# Designing a minibinder against a Bacteroidota response regulator

The target is a response regulator from Bacteroidota, or possibly one domain of it.

Target sequence: MIKLLWIDDNLDHDLTEKRMALYMEDDIDPHFARDATEAYYRLREDAFDVVIVDLRLPPGPDDMWNEHRDNGVQKYGHVLLSIVKGEMNGHFQHLHATRFGVFTIEAVEENPGLFLPPINLPEANFKMKTHAYYEDAFLDFIRNLNGS

Starting binder sequence: RSDVEELLDALREFVDAVSDVISPELYEKFKRVLARTEDEKDAMDPEEYARAREMLLVMLKYLPRRLQRVLREAAQ

A model of the two together, with the target as the first chain:
């Protein structure tokens, strides 16, 4: 059983087919978050086997994002990953076995910071949404994350 | 009667009504998901109930879209 957290603000709109594909898999237990606030608290309070995140994620209502909002930050999925991976010896140490992936419309070249500390994302853990348009490629991405 | 019970009844009826226009593999997956949810519904805590309800609502959005695609392709 793969306990999955999928963090994406479009879950209620353009992702219905991928959501249903997850629910139809007997070995996947999908959980969802729609902004960085919801995702932060789910990650703070629960353990997951796999976490996938969209980079273009709204911050949500918590005031923890106020400085970022004032500075014009647009990619709260990146900010969230930076915070979580930067606190793996603290608030998020229960996620030490968790596999993190990025599932986004953006190209890898637009996001070099993902591959640097604190995030240190493996390149195989980055997937463009256009390279997984169909559900089978999306499910393969999740299973490859879990097996890595 | 709970919302989950009403959604289960409606979705079972819908899946059966479209059984001959979707693939047998897809039909069996939907039936399995609905049967599992039926078996578990009386033991759900509030969080589990909310997640099951959300899943059934996602299926309710999905089935008409899938049916439209199948019918459009068959019309060619």
């Amino acid at each position: 059983m793969i306990k999955l957290l999928w963090i994406d603000d479009n879950l209620d709109h353009d992702l219905t087919e991928k959501r249903m594909a997850l629910y139809m898999e007997d070995d996947i237990d999908p959980h969802f978050a729609r902004d960085a606030t919801e995702a932060y608290y789910r990650l703070r309070e629960d353990a997951f086997d796999v976490v996938i995140v969209d980079l273009r994620l709204p911050p949500g209502p918590d005031d923890m994002w106020n400085e970022h909002r004032d500075n014009g930050v647009q990619k709260y999925g990146h900010v969230l990953l930076s915070i979580v991976k930067g606190e793996m010896n603290g608030h998020f140490q229960h996620l030490h076995a968790t596999r993190f992936g990025v599932f986004t419309i953006e190209a890898v070249e637009e996001n070099p910071g993902l591959f640097l500390p604190p995030i240190n994302l493996p390149e195989a853990n980055f997937k463009m949404k256009t390279h997984a348009y169909y559900e089978d490629a999306f499910l393969d991405f999740i299973r490859n994350l879990n097996g890595s | 009667r709970s919302d989950v019970e009403e959604l289960l009844d409606a979705l079972r009826e819908f899946v059966d009504a479209v059984s001959d226009v979707i693939s047998p593999e897809l039909y069996e997956k939907f039936k399995r998901v609905l049967a599992r949810t039926e078996d578990e519904k009386d033991a759900m805590d509030p969080e589990e109930y909310a997640r099951a309800r959300e899943m059934l609502l996602v299926m309710l959005k999905y089935l008409p879209r899938r049916l439209q695609r199948v019918l459009r392709e068959a019309a060619q």

Every structure described here, and every gain, loss or lack of change, is a computational estimate rather than a measurement.

## Helix 3 and the target's Thr16

What does arginine do in place of Lys61, on the binder's third helix? The modelled interface stays about the same, so the starting design remains the best so far. Lysine rests against the target's Thr16, whereas arginine gives up that contact and sits near the target's Arg19. Bringing positive charges together is usually unfavorable, but these flexible side chains seem to manage it at little cost.

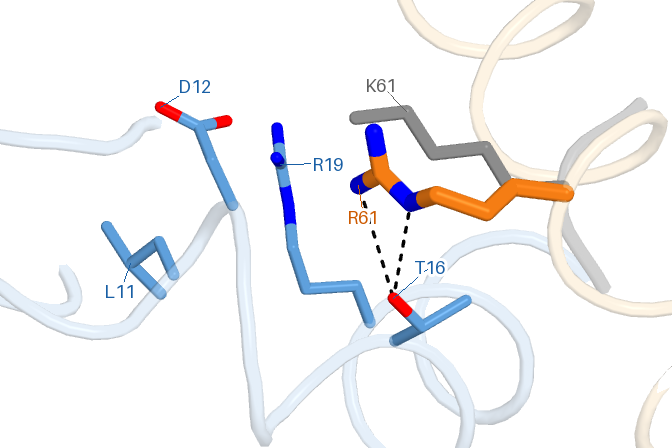
Arginine (orange) in place of the binder's Lys61 (gray), with the target's Leu11, Asp12, Thr16 and Arg19 in blue. In every panel, a dashed line is a polar contact in that particular model; the text counts only contacts that most of the models share.

How about proline in place of the same Lys61? The modelled interface deteriorates sharply, and lysine stays. Where lysine lay against the target's Thr16, there is no new contact to describe, because this mutant cannot be placed reliably on the target. Proline lacks the backbone amide hydrogen that a helix uses for hydrogen bonding, so a distorted helix 3 is a plausible cause.

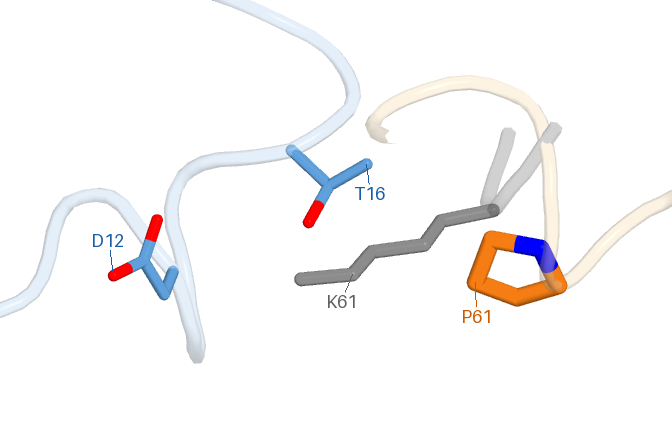
Proline in place of the binder's Lys61, with the target's Asp12 and Thr16.

One position along, what comes of tryptophan in place of Tyr62? The modelled interface holds level, and the swap is not kept. Tyrosine lies against the target's Glu17 and Met20. Tryptophan keeps those contacts, reaches Thr16 and makes a hydrogen bond to Glu17, while elsewhere the binder's Glu47 forms a salt bridge with the target's Arg42. There appears to be room for a larger ring, but added contacts need not make a better design.

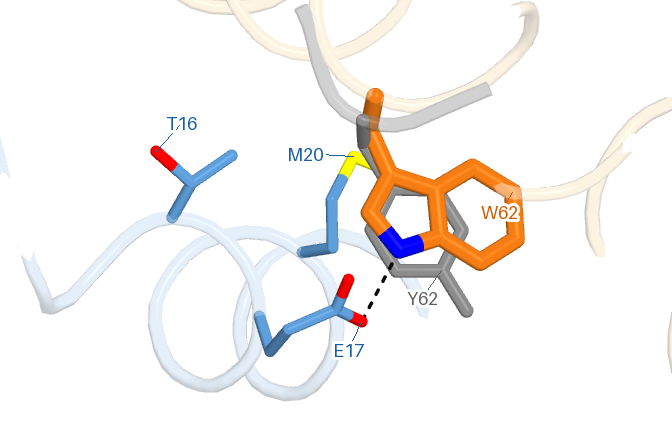
Tryptophan in place of the binder's Tyr62, with the target's Thr16, Glu17 and Met20.

## Charged positions across the three helices

On helix 2, does leucine in place of Arg32 make a difference? The modelled interface hardly changes, so arginine remains. It only grazes the target's Asp26 in this design, and leucine finds no lasting partner. The binder's Val33 also loses touch with the target's Met24. Position 32 seems to lie at the rim, where little is at stake.

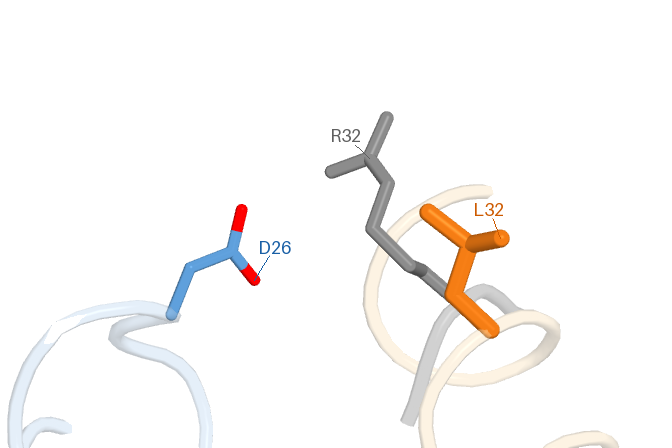
Leucine in place of the binder's Arg32, with the target's Asp26.

Back on helix 3, what happens with isoleucine in place of Arg65? The modelled interface improves, and this mutant becomes the best design so far. Arginine makes a hydrogen bond to the target's Thr16, while isoleucine nestles against both Thr16 and Glu17. Even polar residues offer nonpolar surface, such as threonine's methyl group and glutamate's methylenes. Covering that surface with a compact side chain may be worth more than a hydrogen bond that competes with water.

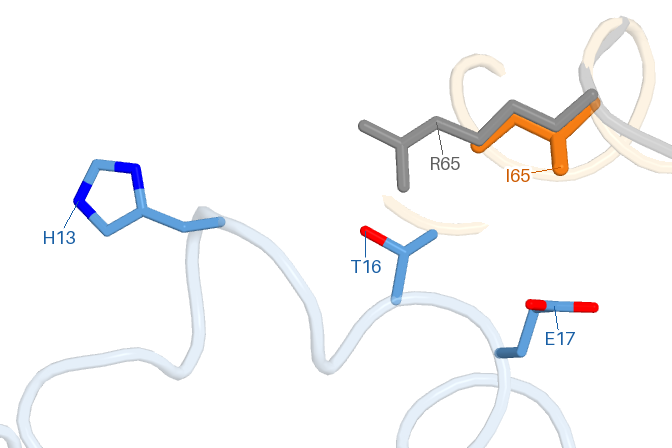
Isoleucine in place of the binder's Arg65, with the target's His13, Thr16 and Glu17.

With Ile65 carried forward, what is the effect of threonine in place of Asp3, on helix 1? It leaves the modelled interface much as it was, and aspartate is retained. Neither side chain has a persistent contact with the target. A salt bridge appears between the binder's Arg69 and the target's Glu135, but it brings no clear benefit.

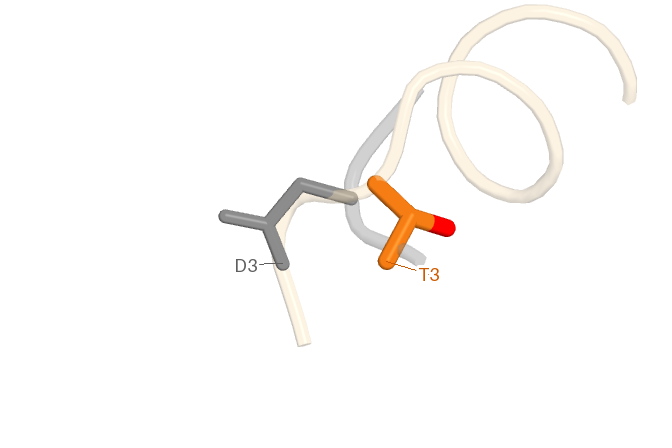
Threonine in place of the binder's Asp3, with no target residue near enough to draw.

## Around the target's Glu17 and Met20

How does the binder fare with valine in place of Tyr62? Its modelled interface deteriorates, so tyrosine stays. Valine still touches tyrosine's partners, the target's Glu17 and Met20, and adds Thr16. The binder's Arg66 gains salt bridges to the target's Glu17 and Glu135, while the binder's Leu26 comes away from the target's Met24. Since tryptophan is tolerated here, the position may need a broad aromatic face, which covers the same residues more fully than valine can.

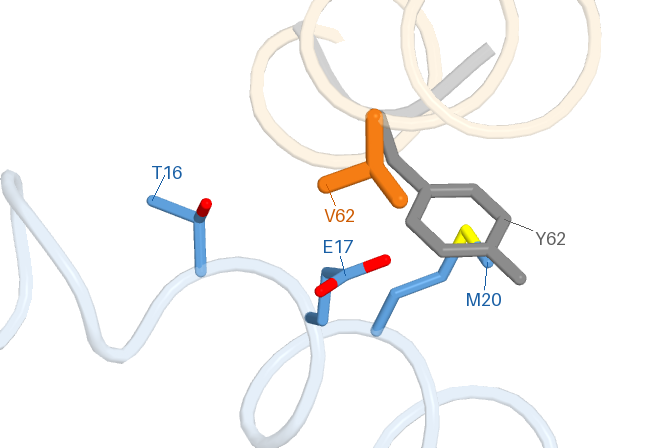
Valine in place of the binder's Tyr62, with the target's Thr16, Glu17 and Met20.

What follows from tyrosine in place of Phe30, on helix 2? The modelled interface deteriorates badly, and the swap is dropped. In the best design so far, phenylalanine touches the target's Met20 and Met24, but tyrosine keeps only Met24. The side chains differ by just a hydroxyl group. That group may be costly to bury beside methionines, which offer little to replace its hydrogen bonds with water.

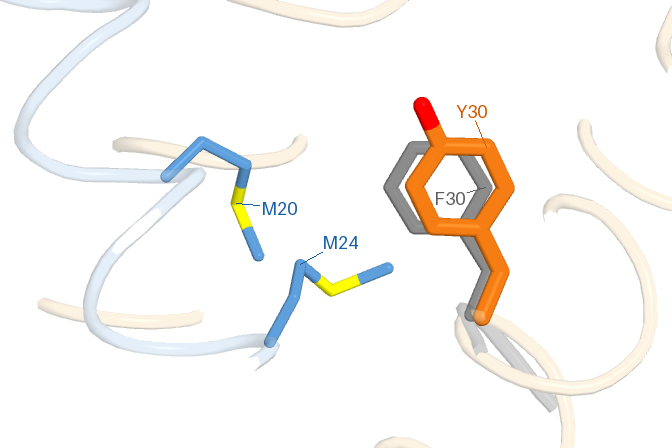
Tyrosine in place of the binder's Phe30, with the target's Met20 and Met24.

Farther along helix 3, what does asparagine do in place of Arg69? There is no real change in the modelled interface, and arginine is kept. Its salt bridge to the target's Glu17 gives way to a glancing touch from the shorter, neutral asparagine, and the binder's Phe30 loses contact with the target's Met20. The bridge probably contributes little, as is common for charge pairs exposed to water.

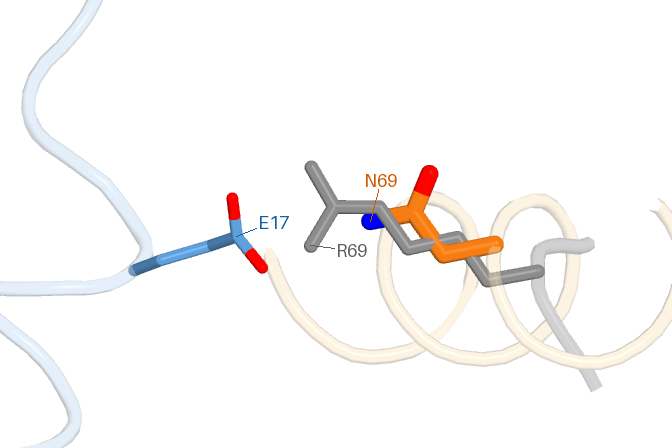
Asparagine in place of the binder's Arg69, with the target's Glu17.

And phenylalanine in place of Met55, earlier in the same helix? The modelled interface deteriorates, leaving methionine in place. Methionine leans on the target's Tyr23, and phenylalanine reaches Met20 as well. On helix 2, however, the binder's Arg32 and Arg36 lose their salt bridges to the target's Asp26, which pairs with the binder's Lys29 instead. The binder's Val33 also leaves the target's Met24. The rigid ring may make room for itself at the neighboring helix's expense.

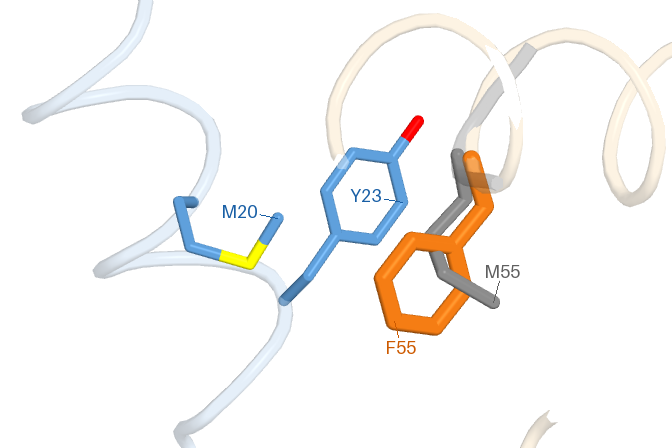
Phenylalanine in place of the binder's Met55, with the target's Met20 and Tyr23.

A helical turn later, what is the result of lysine in place of Met59? The modelled interface deteriorates severely, and the mutant is set aside. Methionine sits against the target's Met20, but with lysine no dependable arrangement of the complex emerges. The two side chains are both long and flexible, so the likely trouble is the charge that lysine brings to a nonpolar contact.

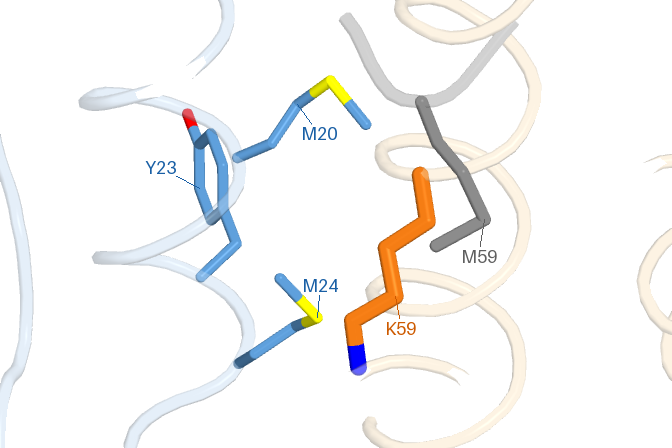
Lysine in place of the binder's Met59, with the target's Met20, Tyr23 and Met24.

## From the target's Met20 to its acidic loop

What does leucine in place of Arg32 do now that the binder carries Ile65? Once again the modelled interface is essentially unchanged, and arginine stays. In this background Arg32 has a full salt bridge to the target's Asp26, and leucine replaces it with no stable contact. The loss may be cheap because the binder's Arg36 still pairs with the same aspartate.

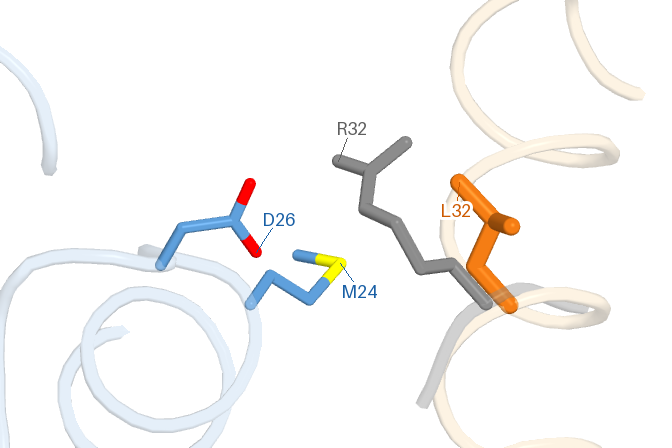
Leucine in place of the binder's Arg32, with the target's Met24 and Asp26.

Also on helix 2, how does tyrosine in place of Lys29 turn out? The modelled interface neither improves nor deteriorates appreciably, so lysine is retained. Lysine lies along the target's Met24 and forms a salt bridge with Glu25. Tyrosine touches the target's Met20 and Met24 and makes a hydrogen bond to the backbone of Tyr23. Meanwhile, the binder's Phe30 and Val33 lose the target's Met24, and the binder's Arg32 loses its bridge to Asp26. The ring seems to take over contacts from its neighbors, for no net gain.

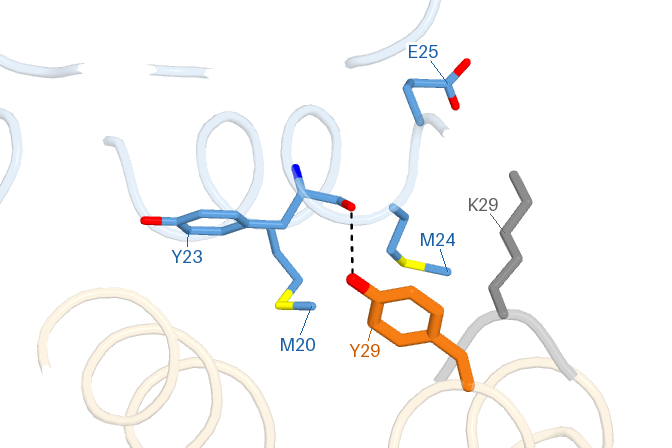
Tyrosine in place of the binder's Lys29, with the target's Met20, Tyr23, Met24 and Glu25.

What about phenylalanine in place of Met59, on helix 3? This swap improves the modelled interface and joins Ile65 in the best design so far. Old and new side chains share the same partner, the target's Met20, so the visible changes lie elsewhere. The binder's Val33 now meets Met20 as Phe30 leaves it, Arg36 makes a hydrogen bond to the target's backbone at Tyr23, and Arg69 pairs with the target's Glu135. Taken with the lysine result, this suggests a nonpolar site where a flat ring fits the target's methionine better than a flexible chain does.

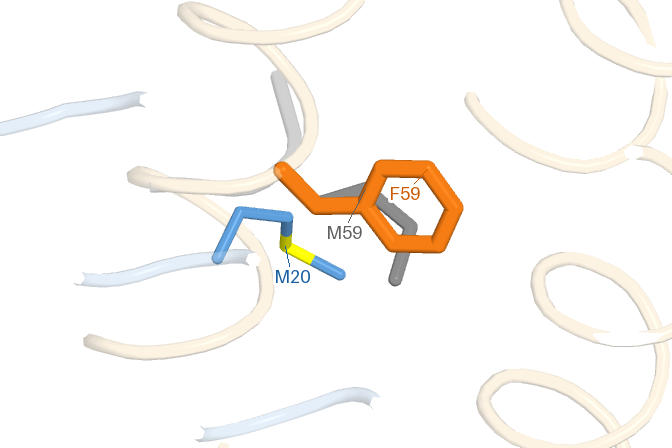
Phenylalanine in place of the binder's Met59, with the target's Met20.

## The flanks of the methionine patch

With Phe59 and Ile65 both present, what does arginine do in place of Glu54 on helix 3? The modelled interface deteriorates steeply, and glutamate stays. Although it sits near the target's negatively charged Asp12, glutamate forms salt bridges with the target's Arg19 and Arg34. Arginine holds on to none of them, presumably because the positive charges repel it. Helix 2 is affected too, with Arg32 losing its bridge to the target's Asp26 and Arg36 its hydrogen bond to the target's backbone.

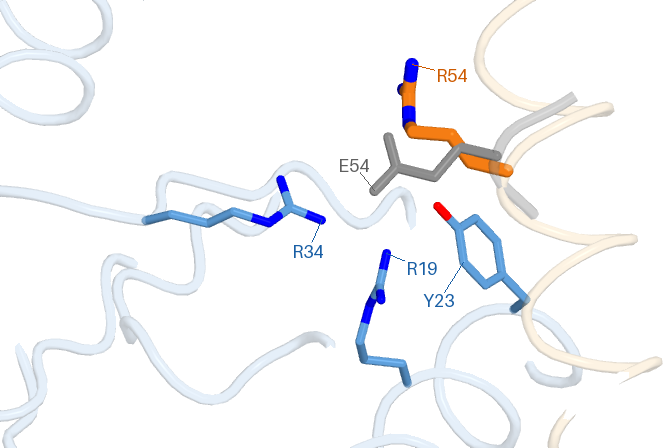
Arginine in place of the binder's Glu54, with the target's Arg19, Tyr23 and Arg34.

On helix 2, what comes of tyrosine in place of Arg36? The result is a large deterioration of the modelled interface, so arginine is kept. It both pairs with the target's Asp26 and bonds to the backbone of Tyr23, whereas tyrosine settles on no target residue. The binder's Phe30 regains the target's Met20, and Phe59 spreads to the target's Tyr23 and Met24, but Val33 leaves Met20 and Ile65 parts from Thr16 and Glu17. Arginine's reach and charge may help set the orientation of the whole binder.

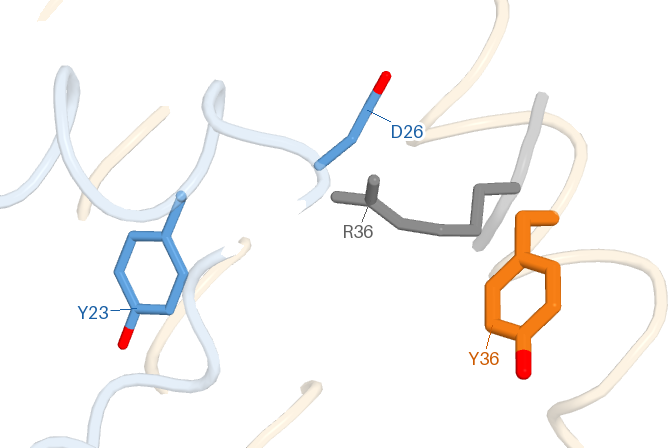
Tyrosine in place of the binder's Arg36, with the target's Tyr23 and Asp26.

How does leucine behave in place of Ile65, on helix 3? The modelled interface deteriorates greatly, and isoleucine remains. Its contacts with the target's Thr16 and Glu17 vanish, and leucine makes no consistent ones of its own. The binder's Phe59 gains the target's Tyr23 and Met24, but the binder's Leu26, Val33 and Arg69 lose the target's Met24, Met20 and Glu135, respectively. Isoleucine branches closer to the backbone, which may suit this surface, though the contacts do not fully explain so large a gap between isomers.

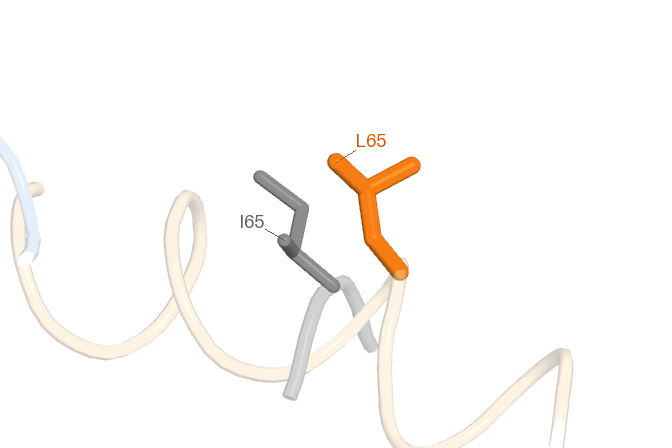
Leucine in place of the binder's Ile65, with the old binder laid onto the new pose and no target residue near enough to draw.

## What this target wants from a binder

The best design overall carries phenylalanine in place of Met59 and isoleucine in place of Arg65. Its modelled interface is greatly improved over the start and is predicted with confidence.

Final binder sequence: RSDVEELLDALREFVDAVSDVISPELYEKFKRVLARTEDEKDAMDPEEYARAREMLLVFLKYLPIRLQRVLREAAQ

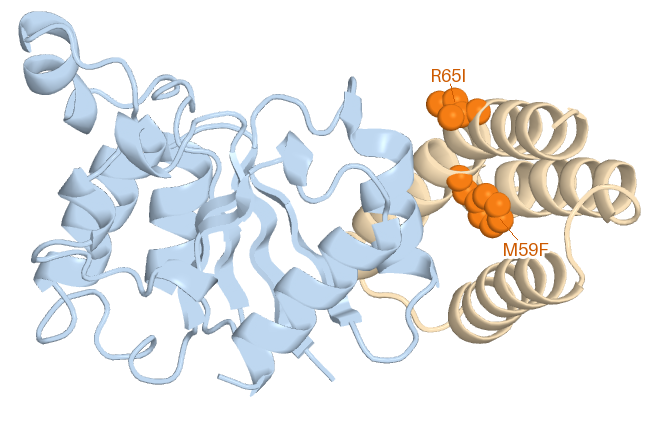
The whole final complex, with the target in pale blue, the binder in pale orange and the binder's changed side chains, Phe59 and Ile65, as orange spheres.

The predictions favor a largely nonpolar face, built from helices 2 and 3, over the target's Met20, Tyr23 and Met24. The binder's Leu26, Phe30, Val33, Met55, Val58 and Phe59 supply it, though Leu26, Val33 and Val58 are not varied here. Among the side chains tried, the preferences are phenylalanine at 30 and 59 and flexible methionine at 55. Toward the target's Thr16 and Glu17, the predictions favor a large aromatic at 62 and isoleucine at 65.

Around that face, they favor matching charges: the binder's Glu54 opposite the target's Arg19 and Arg34, and the binder's Arg36 opposite the target's Asp26. The binder's Arg51, also untested, engages the target's Asp29, Pro30 and His31. Binder positions 3, 29, 32 and 69 tolerate the swaps tried, and 61 accepts either lysine or arginine.

The predictions argue most strongly against proline at 61, lysine at 59, an added hydroxyl at 30, a reversed charge at 54, tyrosine at 36 and leucine at 65. Valine at 62 and phenylalanine at 55 are disfavored too, even though each reaches a new target residue. The fit of a side chain's shape and chemistry appears to matter more than how many neighbors it touches.